Mutations in a nanobody designed against a HigA antidote protein

The target is a HigA family addiction module antidote protein from Thalassobaculum.

Target sequence: MSLEERPAPAIPLEHLSVSAYRLSKDVHVPKSRITVILRGERAISADTALRFARYVGTSVEFWMDLQARYDLGSAVREKKGDVEGSVTPPVAGH

Starting nanobody, numbered sequentially along the chain: QVQLQESGGGLVQAGGSLRLSCAAAGRTSSLAAVGWFRQAPGKEREFVGTMFLIRGITYYADSVKGRFIISRDNAKNTVYLQMNSLKPEDTAVYYCAALPRSSGSPYKYDYWGQGTQVTVSS

The predicted pose of the binder on its target:
Amino acid sequence: MSLEERPAPAIPLEHLSVSAYRLSKDVHVPKSRITVILRGERAISADTALRFARYVGTSVEFWMDLQARYDLGSAVREKKGDVEGSVTPPVAGH
Amino acid sequence: QVQLQESGGGLVQAGGSLRLSCAAAGRTSSLAAVGWFRQAPGKEREFVGTMFLIRGITYYADSVKGRFIISRDNAKNTVYLQMNSLKPEDTAVYYCAALPRSSGSPYKYDYWGQGTQVTVSS
């Protein structure tokens, strides 16, 4: 075993074994909102993260980190070139 | 403070089935999920599937979805990976890993077993 384990892959929310209907009923969030969250079309709010954490059995931070990593991945794919072309990094020798 | 031990690996013909076990000891009530990972020779470790322990909610990698089933026996603190319709591409060392309830990251599995070899012959 190497000195450090690689992290697990991202959780694709639409592949959970619970249906959007059942999740909606059990966490008391409209099904339409659940559906768009699972597709990645709407962010997981702090309120939704509290509900998912209690229902699934995780920390609240688990769901907020999942959302943050999704947002970062999306931003890197869509905007990295523009950012690198327009924002000057800190340089040695100022 | 959680120990995991896989068992049940072996040699099986393509199309066959095999069930792996992941026995957990220690503070298992502190766990949110048990997941399965595999590593084939010369390849990076890849995710196979996981179960969130409170409600038994599962999800799987696309490559195994519909063929592999995660289940558990709470009385034995054991999670299983039932592998059906096995293919030579499923040949790998299989690891179970556990995610603590306190983890602030879906990607940080803190506890790992030693692995069990699965070999699928054509």
């Amino acid at each position: 075993m190497s000195l450090e384990e690689r992290p697990a892959p991202a959780i694709p929310l639409e592949h959970l074994s619970v249906s959007a209907y059942r999740l909606s009923k059990d966490v008391h969030v409209p099904k339409s909102r659940i559906t768009v969250i699972l597709r990645g079309e709407r962010a997981i709010s702090a309120d939704t993260a509290l509900r998912f954490a209690r229902y699934v059995g995780t920390s609240v931070e688990f769901w907020m980190d999942l959302q943050a990593r999704y947002d970062l991945g999306s931003a890197v794919r869509e905007k990295k070139g523009d950012v690198e072309g327009s924002v000057t990094p800190p340089v040695a020798g100022h | 403070q959680v120990q995991l031990q896989e068992s049940g690996g072996g040699l099986v013909q393509a199309g066959g089935s095999l069930r792996l076990s992941c026995a957990a000891a220690g503070r298992t009530s502190s766990l949110a999920a048990v997941g399965w990972f595999r590593q084939a020779p010369g390849k990076e470790r890849e995710f196979v599937g996981t179960m969130f322990l409170i409600r038994g909610i599962t999800y799987y990698a696309d490559s195994v979805k519909g063929r592999f089933i995660i289940s558990r026996d709470n009385a034995k603190n054991t999670v299983y990976l039932q592998m059906n319709s096995l293919k030579p591409e499923d040949t790998a060392v299989y690891y179970c890993a556990a995610l603590p309830r306190s983890s602030g990251s879906p990607y940080k599995y803190d506890y790992w077993g030693q692995g069990t070899q699965v070999t699928v012959s054509s």

All structures and outcomes below are computed by structure prediction, and none reflects a binding measurement.

The first variant, Thr58 to Phe in CDR2 with Gly104 to Asp in CDR3, outperforms the starting design in silico. The binder's Thr58 hydrogen-bonds to target Ser17 through both backbone and side chain. Phe58 keeps the backbone bonds and trades the hydroxyl's bond for packing against this loop residue, which suggests that the hydroxyl is dispensable. Asp104 packs against target Glu61, which the glycine only grazes, although their like charges make this an unlikely source of gain. Neither mutation can be credited alone. Both are kept, and the variant becomes the reference, the running best against which subsequent variants are compared.

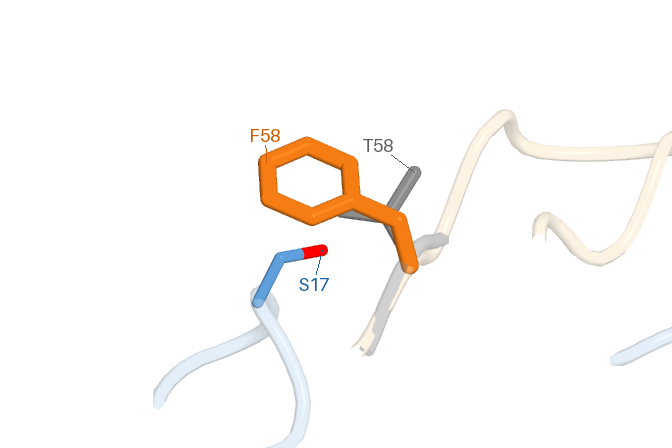
Thr58 to Phe beside target Ser17, with the old side chain in gray, the new one in orange and the target in blue. Dashes in these pictures mark polar contacts in a single prediction; the text counts only contacts that most of the models share.

Combining Arg55 to Tyr and Gly56 to Asn in CDR2 with Lys108 to Phe in CDR3 gives a much poorer predicted binder. In the reference, the binder's Arg55 packs on target Tyr55 and hydrogen-bonds to its backbone near the end of a helix, a setting that suits a long, positively charged donor. Gly56 only brushes target Ser17, and Lys108 has no stable partner. The variant cannot be placed reliably, so the loss of the arginine is a plausible but unconfirmed cause.

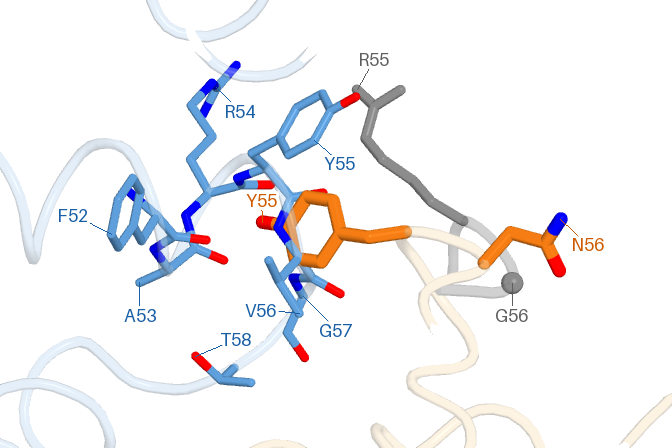
Arg55 to Tyr and Gly56 to Asn, overlaid on the reference pose beside target residues Phe52 to Thr58.

Tyr59 to His in CDR2, together with Arg101 to Lys in CDR3, is computed to be strongly unfavorable. The binder's Tyr59 rests on target Ile11, Pro12 and Leu16. The smaller, more polar histidine exchanges Leu16 for His15, and the neighboring Ile57 loses target Val18. Lys101 retains the arginine's backbone hydrogen bond to target Ser59, so the visible change points to poorer coverage of a hydrophobic patch by CDR2.

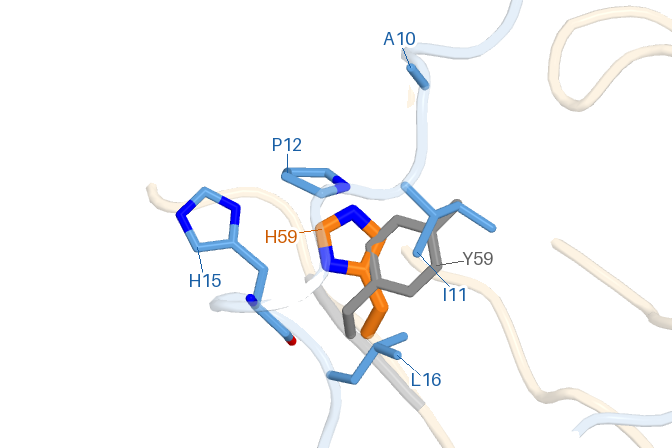
Tyr59 to His near target Ile11, Pro12, His15 and Leu16.

With Leu99 to Met and Tyr109 to Glu, both in CDR3, the design underperforms by a wide margin in silico. The binder's Leu99 packs on target Phe62, while Tyr109 has no persistent contact in this reference. Methionine is more flexible than leucine, and glutamate puts a charge in place of a ring that may support the loop. Without a dependable pose, these effects cannot be separated.

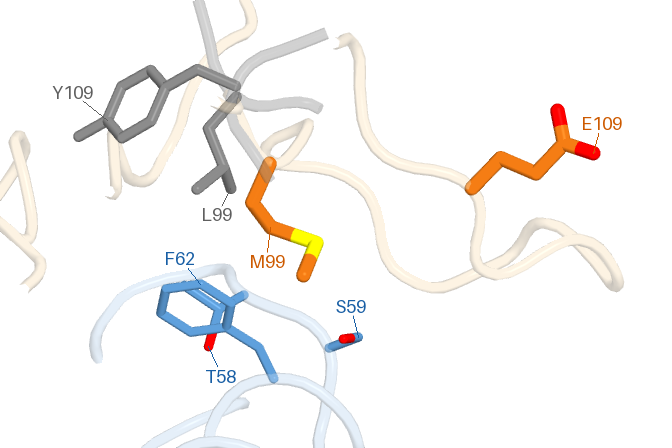
The Leu99 to Met and Tyr109 to Glu variant, shown with target Thr58, Ser59 and Phe62.

Ile54 to Leu in CDR2 and Leu99 to Ile in CDR3 together yield a better predicted binder. The binder's Ile54 packs on target Gly57, whereas leucine, which branches farther from the backbone, also reaches Val56. Ile99 stays on target Phe62. Elsewhere, Tyr107 gains target Leu66 and Tyr109 gains target Ala8, while Ser105 gives up its hydrogen bond to target Asp65. Broader nonpolar packing probably outweighs that loss. This variant becomes the reference.

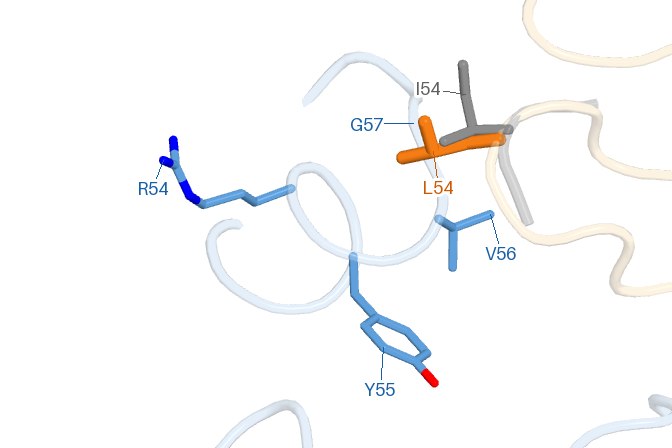
Ile54 to Leu alongside target Arg54, Tyr55, Val56 and Gly57.

The CDR3 pair Asp104 to Gly and Ser105 to Thr is strongly unfavorable in the computation. Before and after, both positions only skim the target helix carrying Phe62 and Asp65. The larger changes lie elsewhere: despite some new contacts, the binder's Tyr59 loses target Leu16, Ile99 loses Phe62 and Pro106 loses Ile11. A flexible glycine next to a branched threonine may reshape the loop and unseat these hydrophobic contacts.

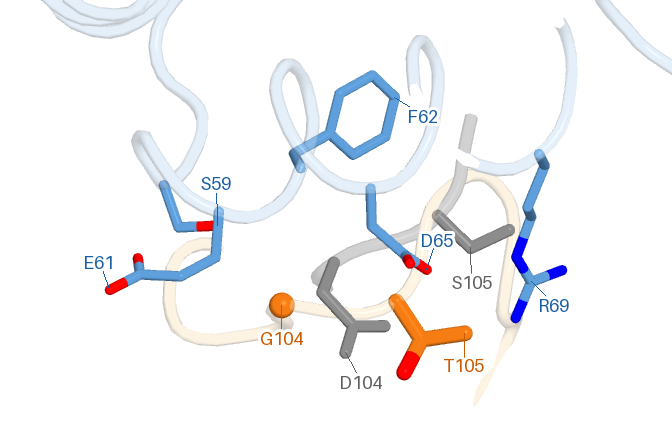
Asp104 to Gly and Ser105 to Thr near target Ser59, Glu61, Phe62, Asp65 and Arg69.

A variant with Asp104 to Thr and Tyr109 to Thr underperforms in silico. The binder's Thr104 packs on target Glu61, which the aspartate now barely reaches, and Ser105 regains its bond to target Asp65. Thr109, however, lacks the tyrosine's contact with target Ala8. A short side chain apparently cannot span that distance, which may outweigh the gains.

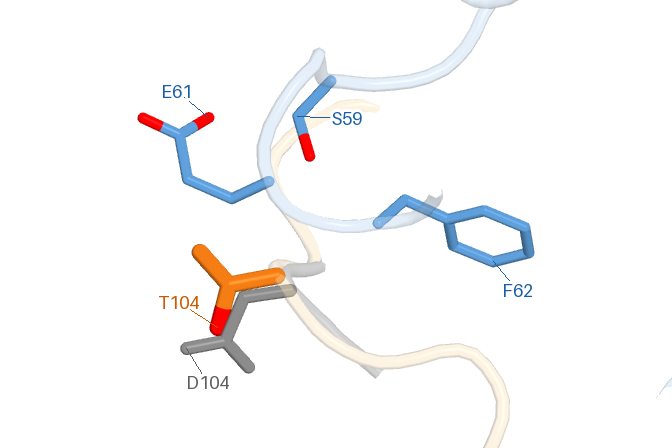
Asp104 to Thr beside target Ser59, Glu61 and Phe62.

Phe58 to Met with Ser105 to Val produces a far poorer predicted binder, with no reliable pose. The binder's Phe58 lies against target Ser17 and pairs with it through the backbone, while Ser105 sits loosely near target Phe62 and Asp65. Methionine lacks the flat, rigid ring, and valine removes a hydroxyl next to a carboxylate. Either could contribute.

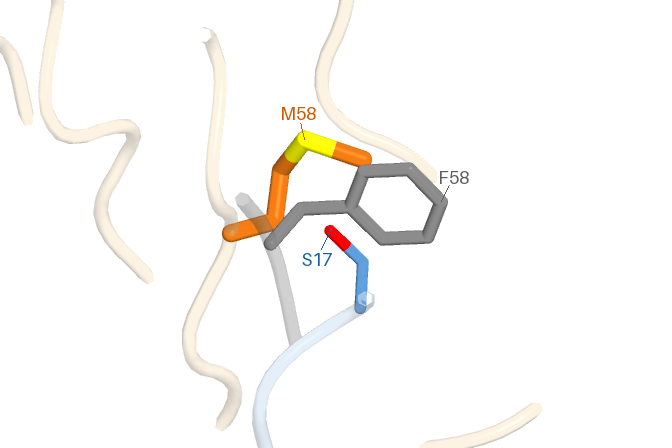
Phe58 to Met next to target Ser17.

Mutating Ala32 to Asn in CDR1 and Arg55 to Met is also computed to be highly unfavorable, and the placement on the target becomes uncertain. The binder's Ala32 lies just at the edge of target Gly57 and Thr58, where a larger polar group may not fit. Methionine offers a long chain like that of Arg55 but cannot donate its hydrogen bond to the backbone of target Tyr55.

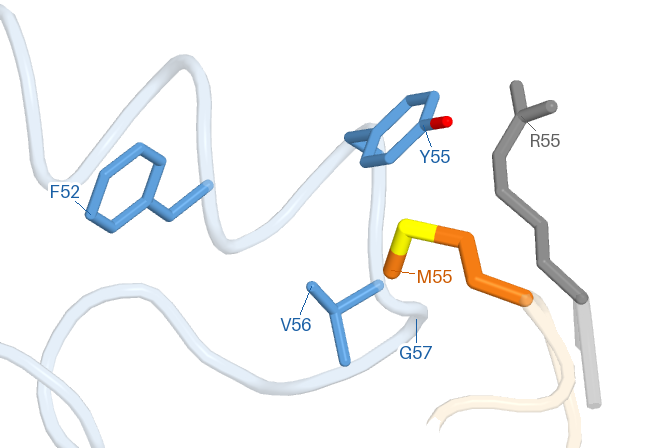
Arg55 to Met, overlaid on the reference pose near target Phe52, Tyr55, Val56 and Gly57.

The variant carrying Tyr59 to Phe and Tyr109 to Ile markedly underperforms in silico. Without the hydroxyl, the binder's ring at position 59 exchanges target Ile11 for His15, and Ile109 does not hold target Ala8. Framework residues Phe37 and Phe47 lose target Ala8 and Pro9, respectively, and Pro106 loses Ile11. The target's N-terminal loop seems to slip from the binder, and a restored bond from Ser105 to target Asp65 does not compensate.

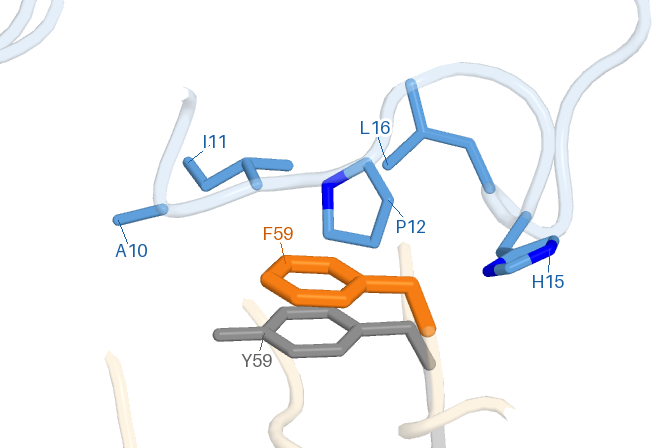
Tyr59 to Phe among target Ala10, Ile11, Pro12, His15 and Leu16.

Tyr59 to Met, paired with Lys108 to Arg, makes a much poorer predicted binder. The binder's Met59 keeps the tyrosine's partners and adds target His15. Arg108 lacks the lysine's faint contact with target Glu5 and Arg6, and Pro106 again loses target Ile11. The contacts explain a drop this large only in part. Histidine, phenylalanine and methionine all reach His15, so tyrosine may set a position that the others miss, although none is tested alone.

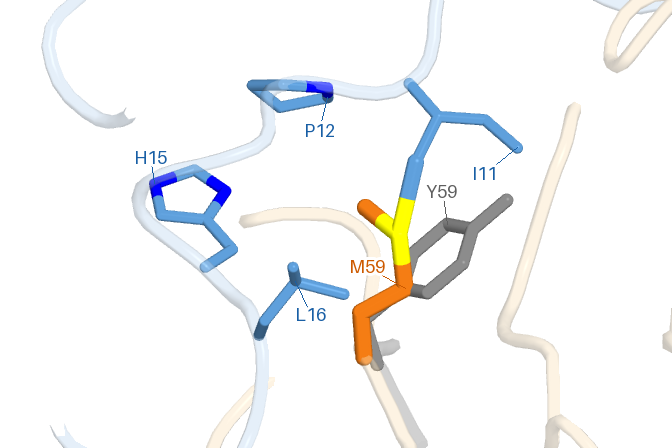
Tyr59 to Met with target Ile11, Pro12, His15 and Leu16.

For Ile57 to Pro in CDR2 with Asp110 to Tyr in CDR3, the computed effect is strongly unfavorable. The binder's Ile57 packs among target Leu16, Val18 and Tyr55, whereas proline loses these and merely grazes Ser17. New contacts appear elsewhere, but Leu54 loses target Val56 and the framework releases target Ala8 and Pro9. Position 110 has no steady contact in either form, so the vacated hydrophobic site is the likelier cause.

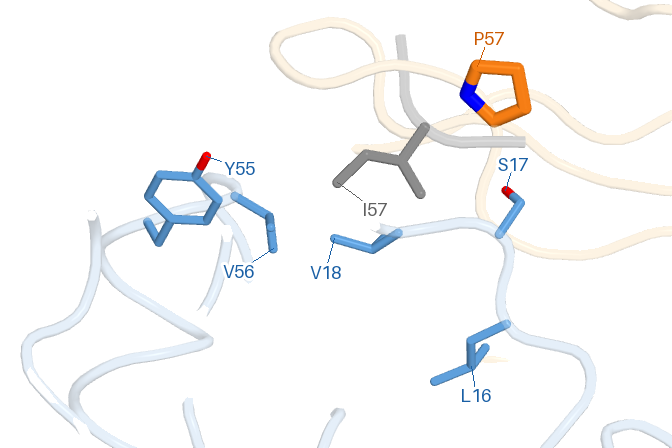
Ile57 to Pro near target Leu16, Ser17, Val18, Tyr55 and Val56.

The CDR3 combination of Pro100 to Leu, Asp104 to Gly and Ser105 to Thr outperforms the reference in silico. The binder's Thr105 hydrogen-bonds to target Asp65, and Pro106 loses Asp65 but keeps Ile11, Phe62 and Leu66. Gly104 still only skims the target. The same mutations at 104 and 105 are strongly unfavorable on this reference without Leu100, so position 100 makes the difference. Neither proline nor leucine there has a lasting target contact, which suggests that releasing the proline's backbone constraint lets the loop settle differently. All three mutations pass into the new reference.

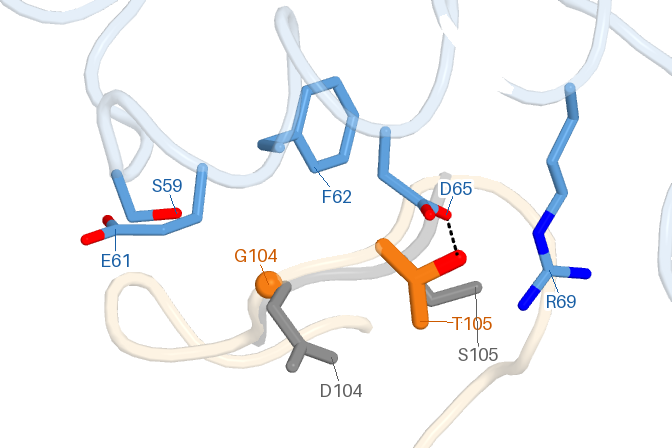
Asp104 to Gly and Ser105 to Thr, shown with target Ser59, Glu61, Phe62, Asp65 and Arg69.

Thr105 to Tyr with Pro106 to Tyr underperforms severely in silico. The binder's Tyr105 loses the threonine's bond to target Asp65. Tyr106 keeps the proline's partners, adds target Ala10, Asp65 and Arg69, and bonds to Asp65 through its backbone. Meanwhile, framework residues Phe37, Glu44 and Arg45 lose target Ala8, Arg6 and Leu3, respectively. The added bulk may displace the target's N-terminal segment, so that a local gain costs contact farther away.

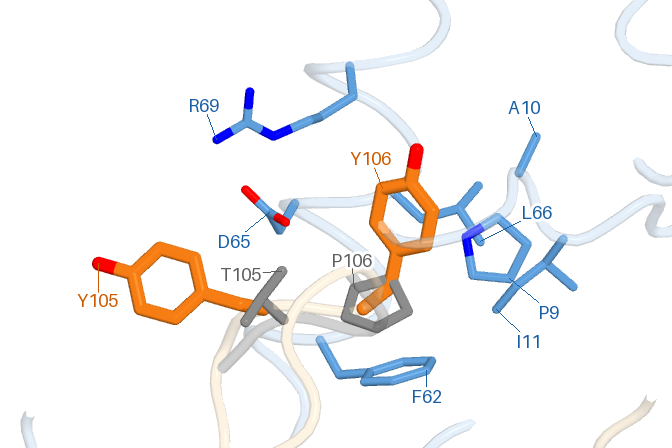
Thr105 to Tyr and Pro106 to Tyr near target Ala10, Ile11, Phe62, Asp65, Leu66 and Arg69.

Together, Arg55 to Asp, Arg101 to Lys and Ser103 to Trp are computed to be very unfavorable, and no trustworthy pose results. Aspartate reverses the charge of the binder's Arg55 and cannot donate its bond to the backbone of target Tyr55. In CDR3, Arg101 and Ser103 both use their backbones to bond to target Ser59, a close approach that a bulky tryptophan may obstruct. The individual contributions are unresolved.

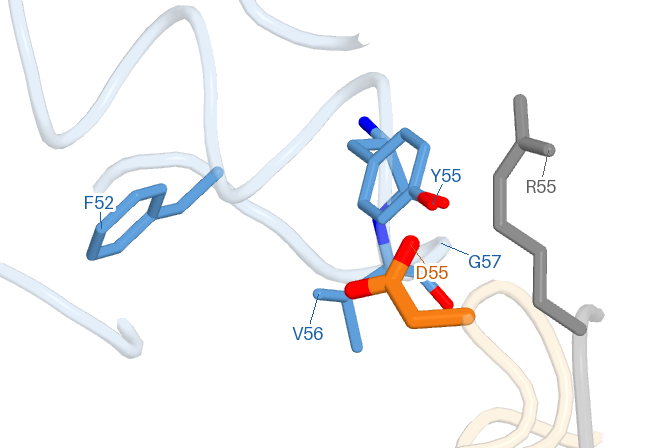
Arg55 to Asp, overlaid on the reference pose with target Phe52, Tyr55, Val56 and Gly57.

A much poorer predicted binder results from Ala32 to Leu with Pro106 to Ser. The binder's Pro106 sits among target Ile11, Phe62 and Leu66, a nonpolar site ill suited to serine, and its ring probably stiffens CDR3. Leucine, like asparagine, enlarges Ala32 beside target Gly57 and Thr58. The pose is too uncertain to confirm either explanation.

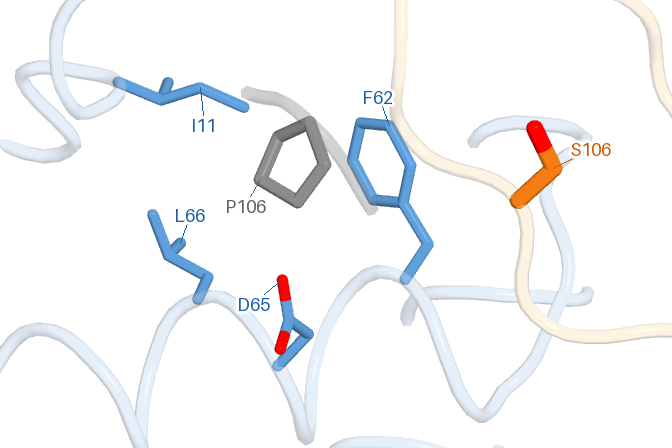
Pro106 to Ser, overlaid on the reference pose among target Ile11, Phe62, Asp65 and Leu66.

With Arg101 to Trp and Tyr109 to Asn, the design substantially underperforms in silico and again lacks a credible pose. A rigid indole may disturb the backbone bond between the binder's position 101 and target Ser59. Asparagine removes the ring that packs on target Ala8, and every variant that replaces Tyr109 fares worse, though always alongside another mutation.

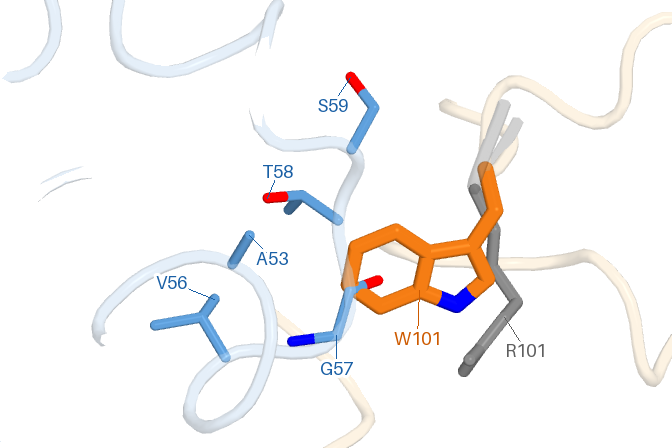
Arg101 to Trp, overlaid on the reference pose near target Ala53, Val56, Gly57, Thr58 and Ser59.

The best design overall is the reference established by the Pro100 to Leu variant. It is a far better predicted binder than the start, and its interface is modelled with confidence. It carries Ile54 to Leu, Thr58 to Phe, Leu99 to Ile, Pro100 to Leu and Ser105 to Thr, with position 104 back at glycine.

Final nanobody: QVQLQESGGGLVQAGGSLRLSCAAAGRTSSLAAVGWFRQAPGKEREFVGTMFLLRGIFYYADSVKGRFIISRDNAKNTVYLQMNSLKPEDTAVYYCAAILRSSGTPYKYDYWGQGTQVTVSS

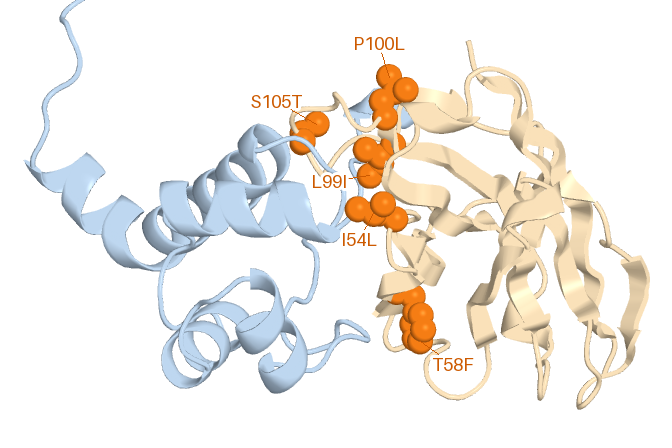
The final complex, with the target in pale blue, the binder in pale orange and side chains that differ from the start as orange spheres.

Against this target, the predictions favor closely fitted hydrophobic side chains held in place by backbone hydrogen bonds. In the binder's CDR2, Phe52 covers target Val56, Thr58 and Phe62, Leu54 reaches Val56 and Gly57, and Ile57 fills the site between Leu16, Val18 and Tyr55. Arg55 supplies a long donor to the backbone of target Tyr55, Phe58 pairs with and packs on Ser17, and Tyr59 covers Ile11, Pro12 and Leu16. In CDR3, the favored arrangement has a branched aliphatic residue at 99 on target Phe62, backbone bonds from 101 and 103 to Ser59, and a compact proline at 106 among Ile11, Phe62 and Leu66. Gly104 and Thr105, the latter bonded to target Asp65, are favored only in the presence of Leu100. Tyr107, Tyr109 and the framework hold the target's N-terminal segment.

The predictions disfavor variants that replace the binder's Arg55, Arg101, Tyr59 or Tyr109, enlarge Ala32, put proline at 57 or add bulk at 103, 105 and 106, although each of these changes is seen only in combination with others. They also argue against gaining a local contact at the expense of the hydrophobic packing around target Ala8, Pro9, Ile11, Leu16 and Phe62.